Engineer: The target is a bacterial DUF4248 domain-containing protein: MEMRTYTKSELARLYFPMLDADLAMRKLRRWIKQNPALDEALSLCHVSKNADFYSRKQVSLIVEYFDEP

The starting antibody Fv, numbered sequentially along each chain, is: VH: EVQLVESGGGVVQPGRSLRLSCAASGFTFSKHHMHWVRQAPGKGLEWVAVILESGISKYYADSVKGRFTISRDNSKSTLYLQMNNLRAEDTAVYYCARRPKGFAPILNGSWGTLDYWGQGTLVTVSS VL: QSVLTQPPSVSAAPGQKVTISCSGSSSNIGSNAVSWYQQLPGTAPKLLIYDNSKRPSGIPDRFSGSKSGTSATLGITGLQTGDEADYYCGTSEGNSFAAVFGGGTKLTVL

Analyst: These designs have not been made or tested; all structures and binding effects are predictions.

Engineer: What comes of changing heavy proline 105 to leucine, in CDR-H3?

Analyst: It is predicted to be highly beneficial and is kept. Proline rests against target Phe66 and Asp67, whereas leucine makes no lasting contact. The pose shifts, however: heavy Phe103 gains target Tyr15, Phe16 and Trp31, while light Asn95 loses its hydrogen bond to target Gln34. Removing the rigid proline may let the loop reach that aromatic patch.

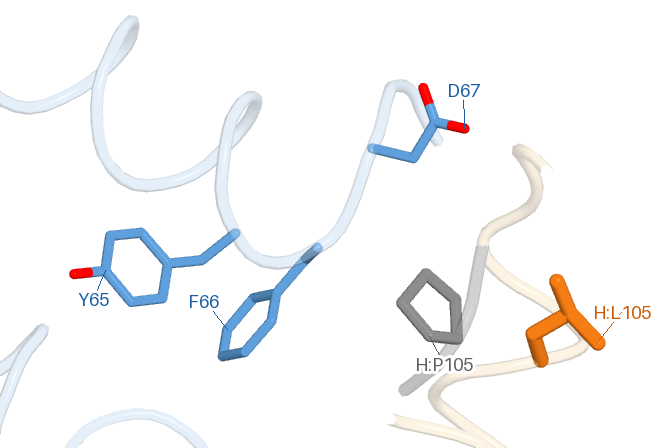
Heavy proline 105 (gray) to leucine (orange), with target Tyr65, Phe66 and Asp67 (blue). In every panel, a dashed line is a polar contact in that particular model; the description keeps to bonds found in a majority of the models.

Engineer: And heavy lysine 101 to serine, in the same loop?

Analyst: The variant is predicted to bind far worse. Lysine lies against target Asp67 and forms a salt bridge with it. With serine no reliable pose emerges, so blaming the lost charge pair is an inference.

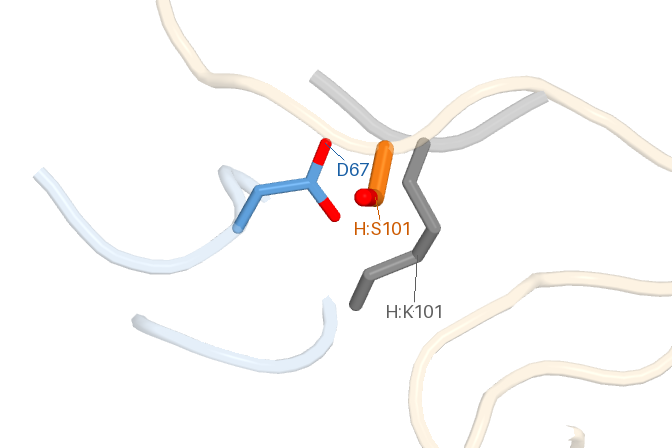
Heavy lysine 101 to serine, with target Asp67.

Engineer: How does heavy phenylalanine 103 to valine fare?

Analyst: It is predicted to be harmful. Phenylalanine touches target Tyr15, Phe16, Trp31 and Phe66; valine reaches only Tyr15 and Pro69. Heavy Leu107 picks up target Phe16, apparently without making up for the ring.

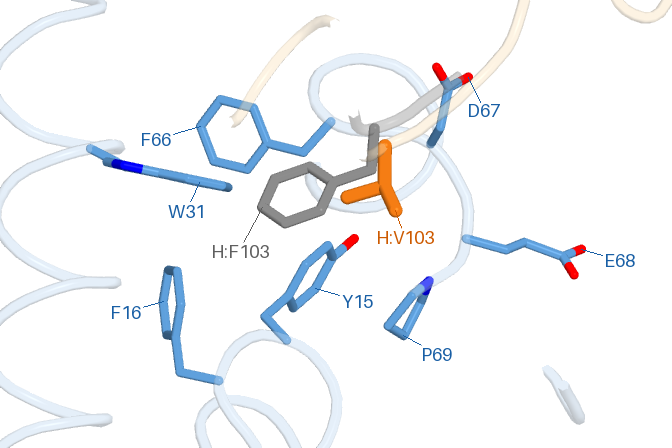
Heavy phenylalanine 103 to valine, with target Tyr15, Phe16, Trp31 and Phe66.

Engineer: What about heavy glutamate 53 to serine with heavy serine 57 to threonine, both in CDR-H2?

Analyst: The pair is predicted to be helpful and enters the best design so far. Heavy Ser53 keeps the backbone hydrogen bond to target Glu64, though not the packing. Heavy Thr57 hydrogen-bonds to target Tyr65, which serine only grazes, and heavy Tyr59 loses that bond. Removing a negative charge beside Glu64 may help, but neither change is isolated.

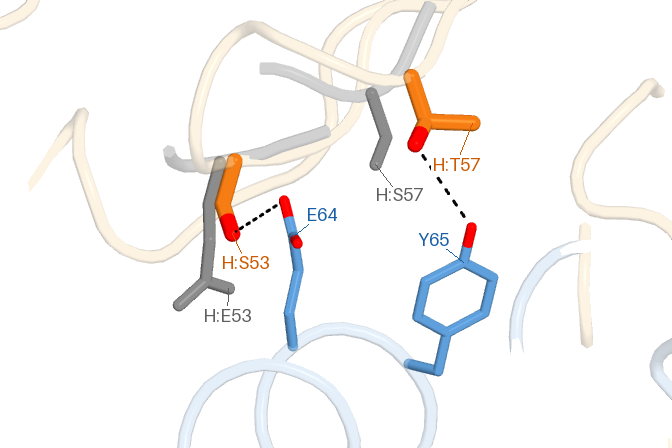
Heavy glutamate 53 to serine and serine 57 to threonine, with target Glu64 and Tyr65.

Engineer: What does heavy phenylalanine 103 to tyrosine do?

Analyst: It is predicted to be strongly deleterious. Tyrosine hydrogen-bonds to the backbone of target Tyr15 and contacts Trp31 and Pro69, but leaves Phe16 and Phe66. Its hydroxyl may draw the ring out of a nonpolar seat.

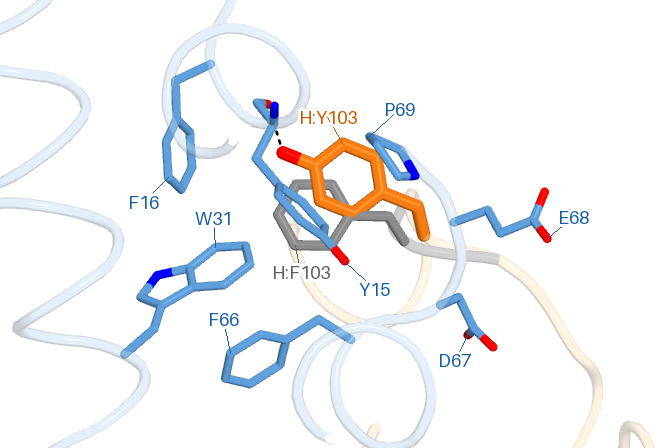
Heavy phenylalanine 103 to tyrosine, with target Tyr15, Phe16, Trp31 and Phe66.

Engineer: And heavy glycine 112 to alanine, in CDR-H3?

Analyst: That is predicted to be neutral, and glycine stays. Neither residue holds a contact with the target, and the added methyl seems tolerated.

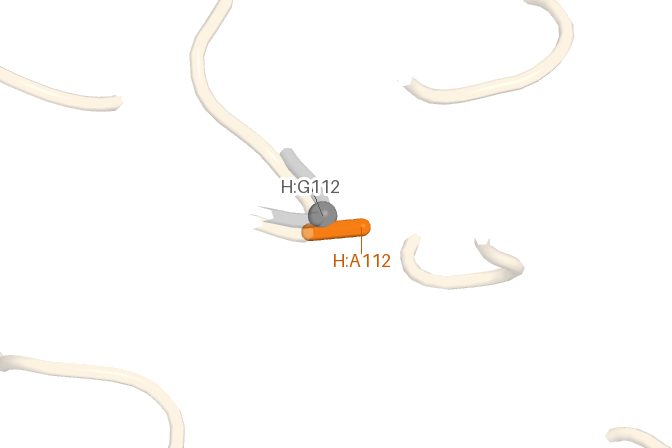
Heavy glycine 112 to alanine, with no target residue close enough to draw.

Engineer: How about heavy serine 53 to lysine with light phenylalanine 97 to tryptophan, in CDR-L3?

Analyst: Together they are predicted to be very harmful. Lysine trades the backbone hydrogen bond to target Glu64 for a bond to the Val63 backbone and a salt bridge with Asp67. Either light-chain ring lies against target Tyr65, whose hydrogen bond passes from heavy Thr57 to heavy Tyr59. These contacts don't clearly explain the loss or show which change causes it.

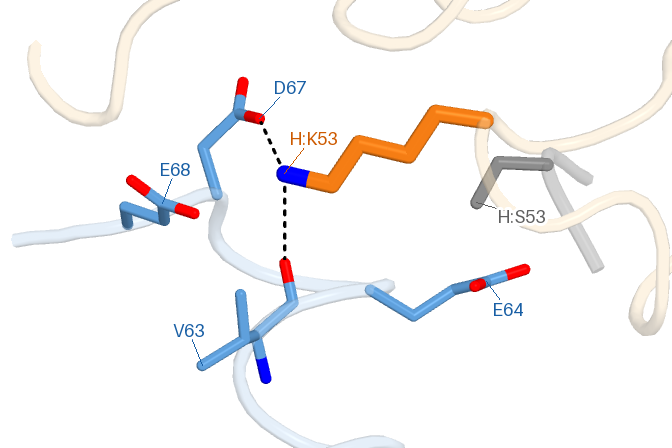
Heavy serine 53 to lysine, with target Val63, Glu64, Asp67 and Glu68.

Engineer: What follows from heavy proline 100 to methionine, in CDR-H3?

Analyst: This variant is predicted to bind better and becomes the best design so far. Neither residue steadily touches the target, so contacts offer no explanation. Freeing the backbone from proline may help the loop settle.

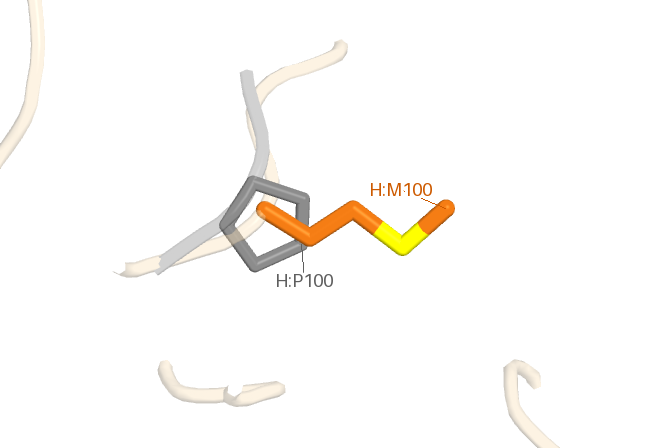
Heavy proline 100 to methionine, with no target residue close enough to draw.

Engineer: And its neighbours, heavy arginine 99 to asparagine and heavy lysine 101 to asparagine?

Analyst: Much worse binding is predicted. Beforehand, heavy Arg99 forms a salt bridge with target Asp67, which heavy Lys101 only brushes. The variant cannot be placed with confidence. Losing positive charge beside that acid is a plausible cause, though the trial cannot divide the blame.

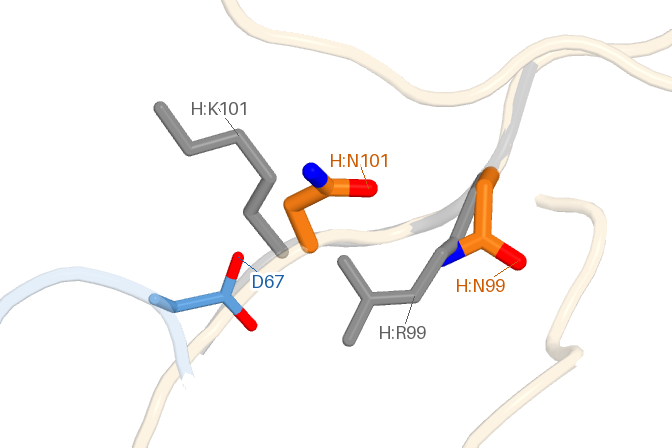
Heavy arginine 99 and lysine 101 to asparagine, overlaid on the earlier pose, with target Asp67.

Engineer: What about heavy leucine 52 to valine, in CDR-H2?

Analyst: It is predicted to be highly deleterious. Leucine spans target Glu64 and Tyr65, while valine keeps only Glu64. It is probably too short to reach the tyrosine ring.

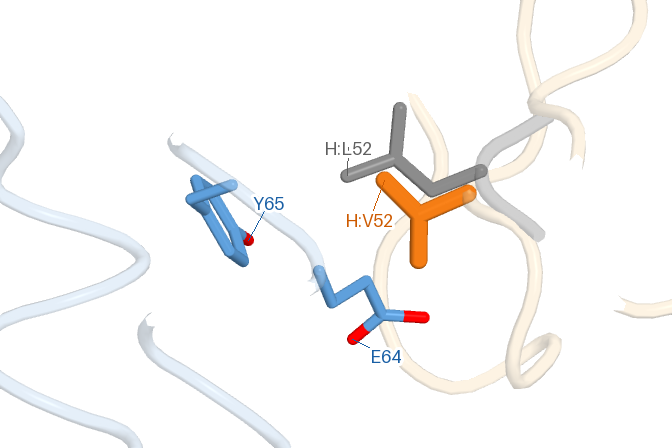
Heavy leucine 52 to valine, with target Glu64 and Tyr65.

Engineer: How does heavy serine 53 to arginine fare with light asparagine 95 to arginine, in CDR-L3?

Analyst: The combination is predicted to be beneficial, and both carry forward. Heavy Arg53 exchanges serine's hydrogen bonds to target Glu64 for packing, and forms a salt bridge with target Glu68, as heavy Lys101 now does. Where asparagine bonds to the target's Gln34 backbone, light Arg95 hydrogen-bonds to Gln34 and lies along it and Trp31. These gains seem to outweigh heavy Thr57 losing target Tyr65 and heavy Trp111 losing target Phe66, but neither arginine can take sole credit.

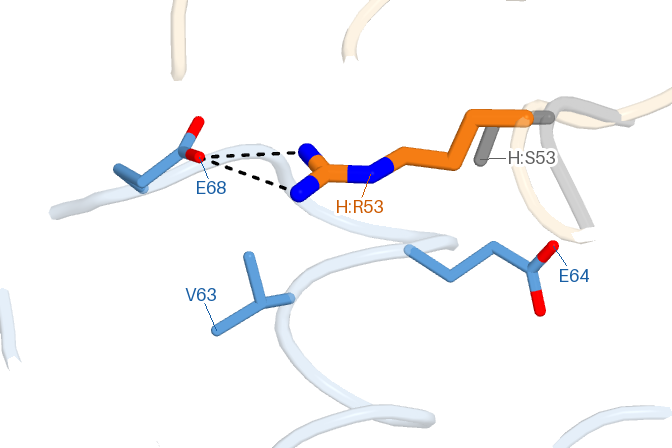
Heavy serine 53 to arginine, with target Val63, Glu64 and Glu68.

Engineer: And heavy serine 54 to glycine, in CDR-H2, with heavy leucine 107 to phenylalanine, in CDR-H3?

Analyst: That design is predicted to bind worse. Glycine keeps the backbone hydrogen bond to target Glu64 but lacks the one from serine's hydroxyl. Phenylalanine adds target Phe16 to leucine's contact with Trp31, which gains heavy Phe103 and loses heavy Trp111. Either the missing hydroxyl or the rearranged packing could be responsible.

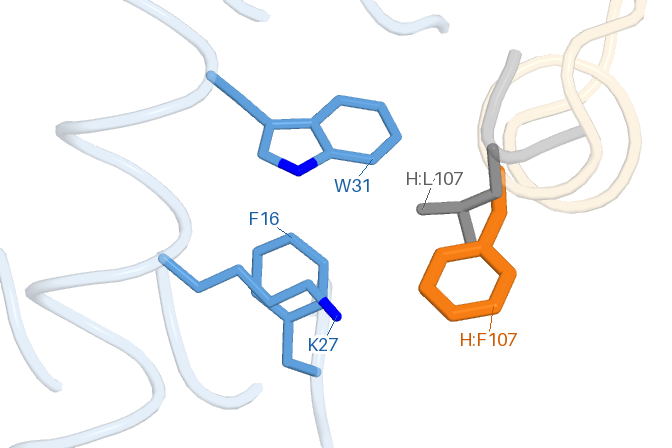
Heavy leucine 107 to phenylalanine, with target Phe16, Lys27 and Trp31.

Engineer: What happens with heavy isoleucine 106 to alanine, in CDR-H3?

Analyst: It is predicted to be very harmful. Isoleucine sits against target Trp31 and Phe66, while alanine merely skims them and Tyr65. Heavy Trp111 regains target Phe66, but the lost nonpolar bulk probably leaves a gap.

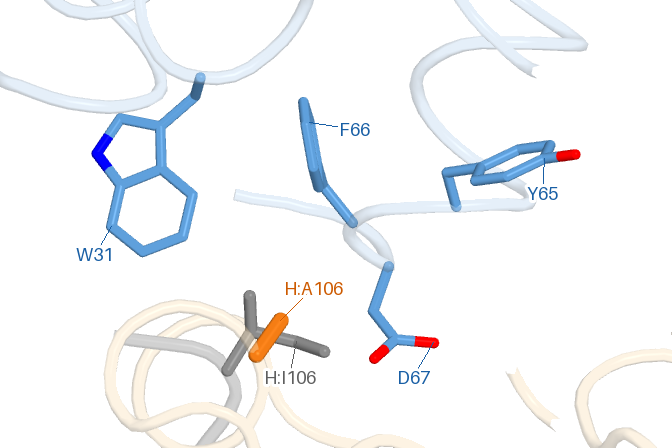
Heavy isoleucine 106 to alanine, with target Trp31, Tyr65 and Phe66.

Engineer: And heavy glycine 102 to proline, in that loop?

Analyst: The prediction is far worse binding. Glycine's backbone hydrogen-bonds to target Asp67, and the proline variant finds no dependable pose. Proline lacks an amide hydrogen and restricts the backbone, and either could disrupt this contact.

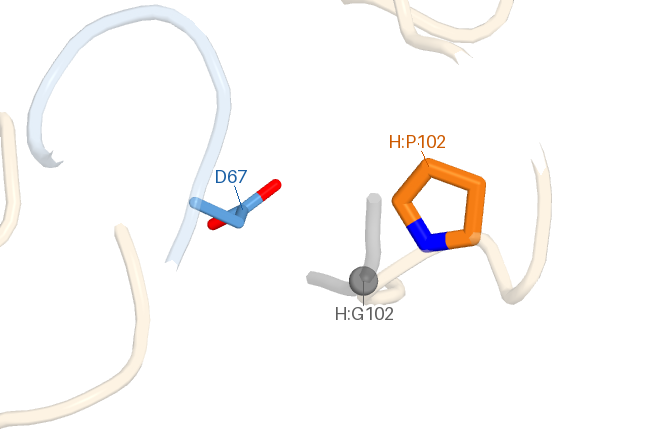
Heavy glycine 102 to proline, with target Asp67.

Engineer: What about heavy arginine 53 to lysine with light arginine 95 to asparagine?

Analyst: The pair is predicted to be strongly deleterious. Lysine still touches target Glu64 and bonds to the Val63 backbone, but the salt bridges from heavy 53 and 101 to target Glu68 disappear. Light Asn95 bonds to the target's Gln34 backbone without arginine's packing against Trp31 and Gln34. Charge alone at heavy 53 may not suffice, though the changes aren't separated.

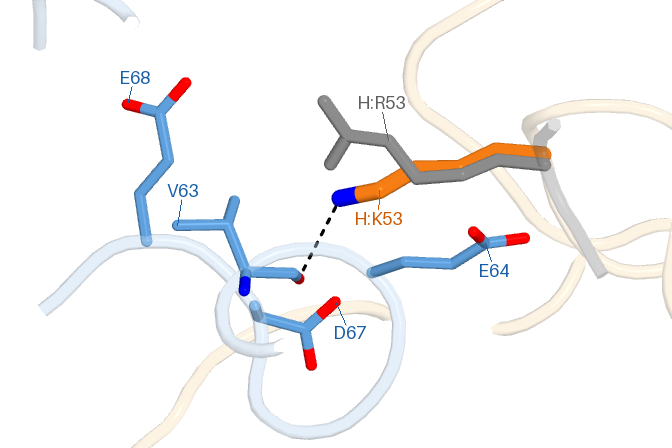
Heavy arginine 53 to lysine, with target Val63, Glu64, Asp67 and Glu68.

Engineer: What does heavy phenylalanine 103 to valine do in the best design so far?

Analyst: Here it is predicted to bind far worse. Valine keeps target Tyr15 but exchanges Phe16 and Phe66 for Asp67 and Pro69. Although heavy Trp111 picks up target Phe66, the small side chain seems unable to cover the aromatic patch.

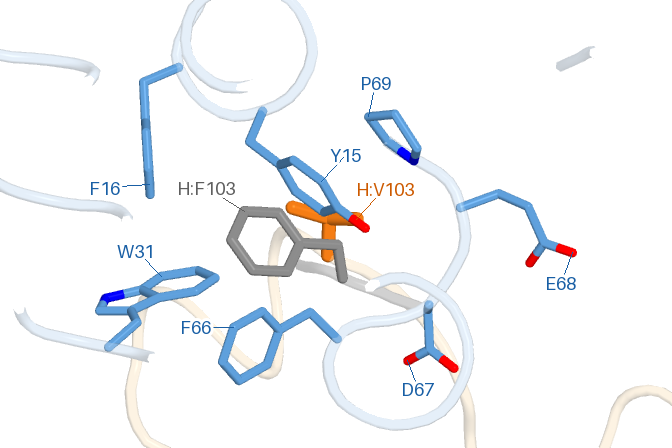
Heavy phenylalanine 103 to valine, with target Tyr15, Phe16, Phe66, Asp67 and Pro69.

Engineer: Which design is best overall?

Analyst: It carries heavy Arg53, Thr57, Met100 and Leu105 with light Arg95, and is predicted to bind far better than the start, with a confidently modelled interface: VH: EVQLVESGGGVVQPGRSLRLSCAASGFTFSKHHMHWVRQAPGKGLEWVAVILRSGITKYYADSVKGRFTISRDNSKSTLYLQMNNLRAEDTAVYYCARRMKGFALILNGSWGTLDYWGQGTLVTVSS VL: QSVLTQPPSVSAAPGQKVTISCSGSSSNIGSNAVSWYQQLPGTAPKLLIYDNSKRPSGIPDRFSGSKSGTSATLGITGLQTGDEADYYCGTSEGRSFAAVFGGGTKLTVL

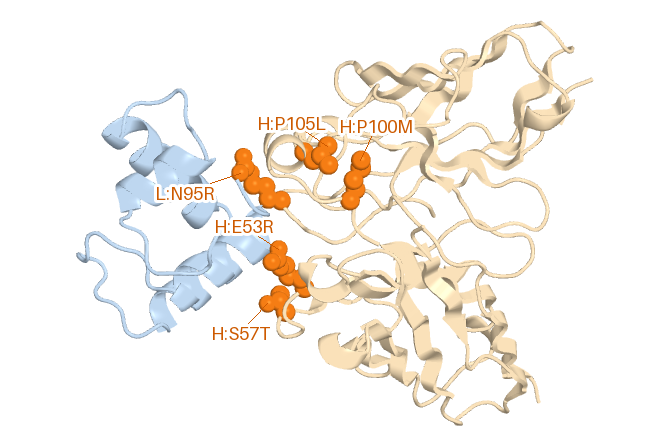
The final complex, with the target pale blue, the binder pale orange and side chains that differ from the start as orange spheres.

Engineer: What does this target want from a binder?

Analyst: The predictions favor nonpolar bulk against its aromatic residues: heavy Phe103 on target Tyr15, Phe16 and Phe66, heavy Ile106 on target Trp31 and Phe66, and heavy Leu52 reaching target Tyr65.

They also favor positive charges and hydrogen-bond donors along its acidic stretch. Heavy Arg99 and the Gly102 backbone meet target Asp67, heavy Arg53 and Lys101 meet target Glu68, and heavy Ser54 meets target Glu64. Light Arg95 lies along target Trp31 and Gln34, though its benefit appears only together with heavy Arg53.

They disfavor proline at heavy 100, 102 and 105, smaller side chains at heavy 52, 103 and 106, a hydroxyl on the heavy 103 ring, and stripping positive charge from CDR-H3.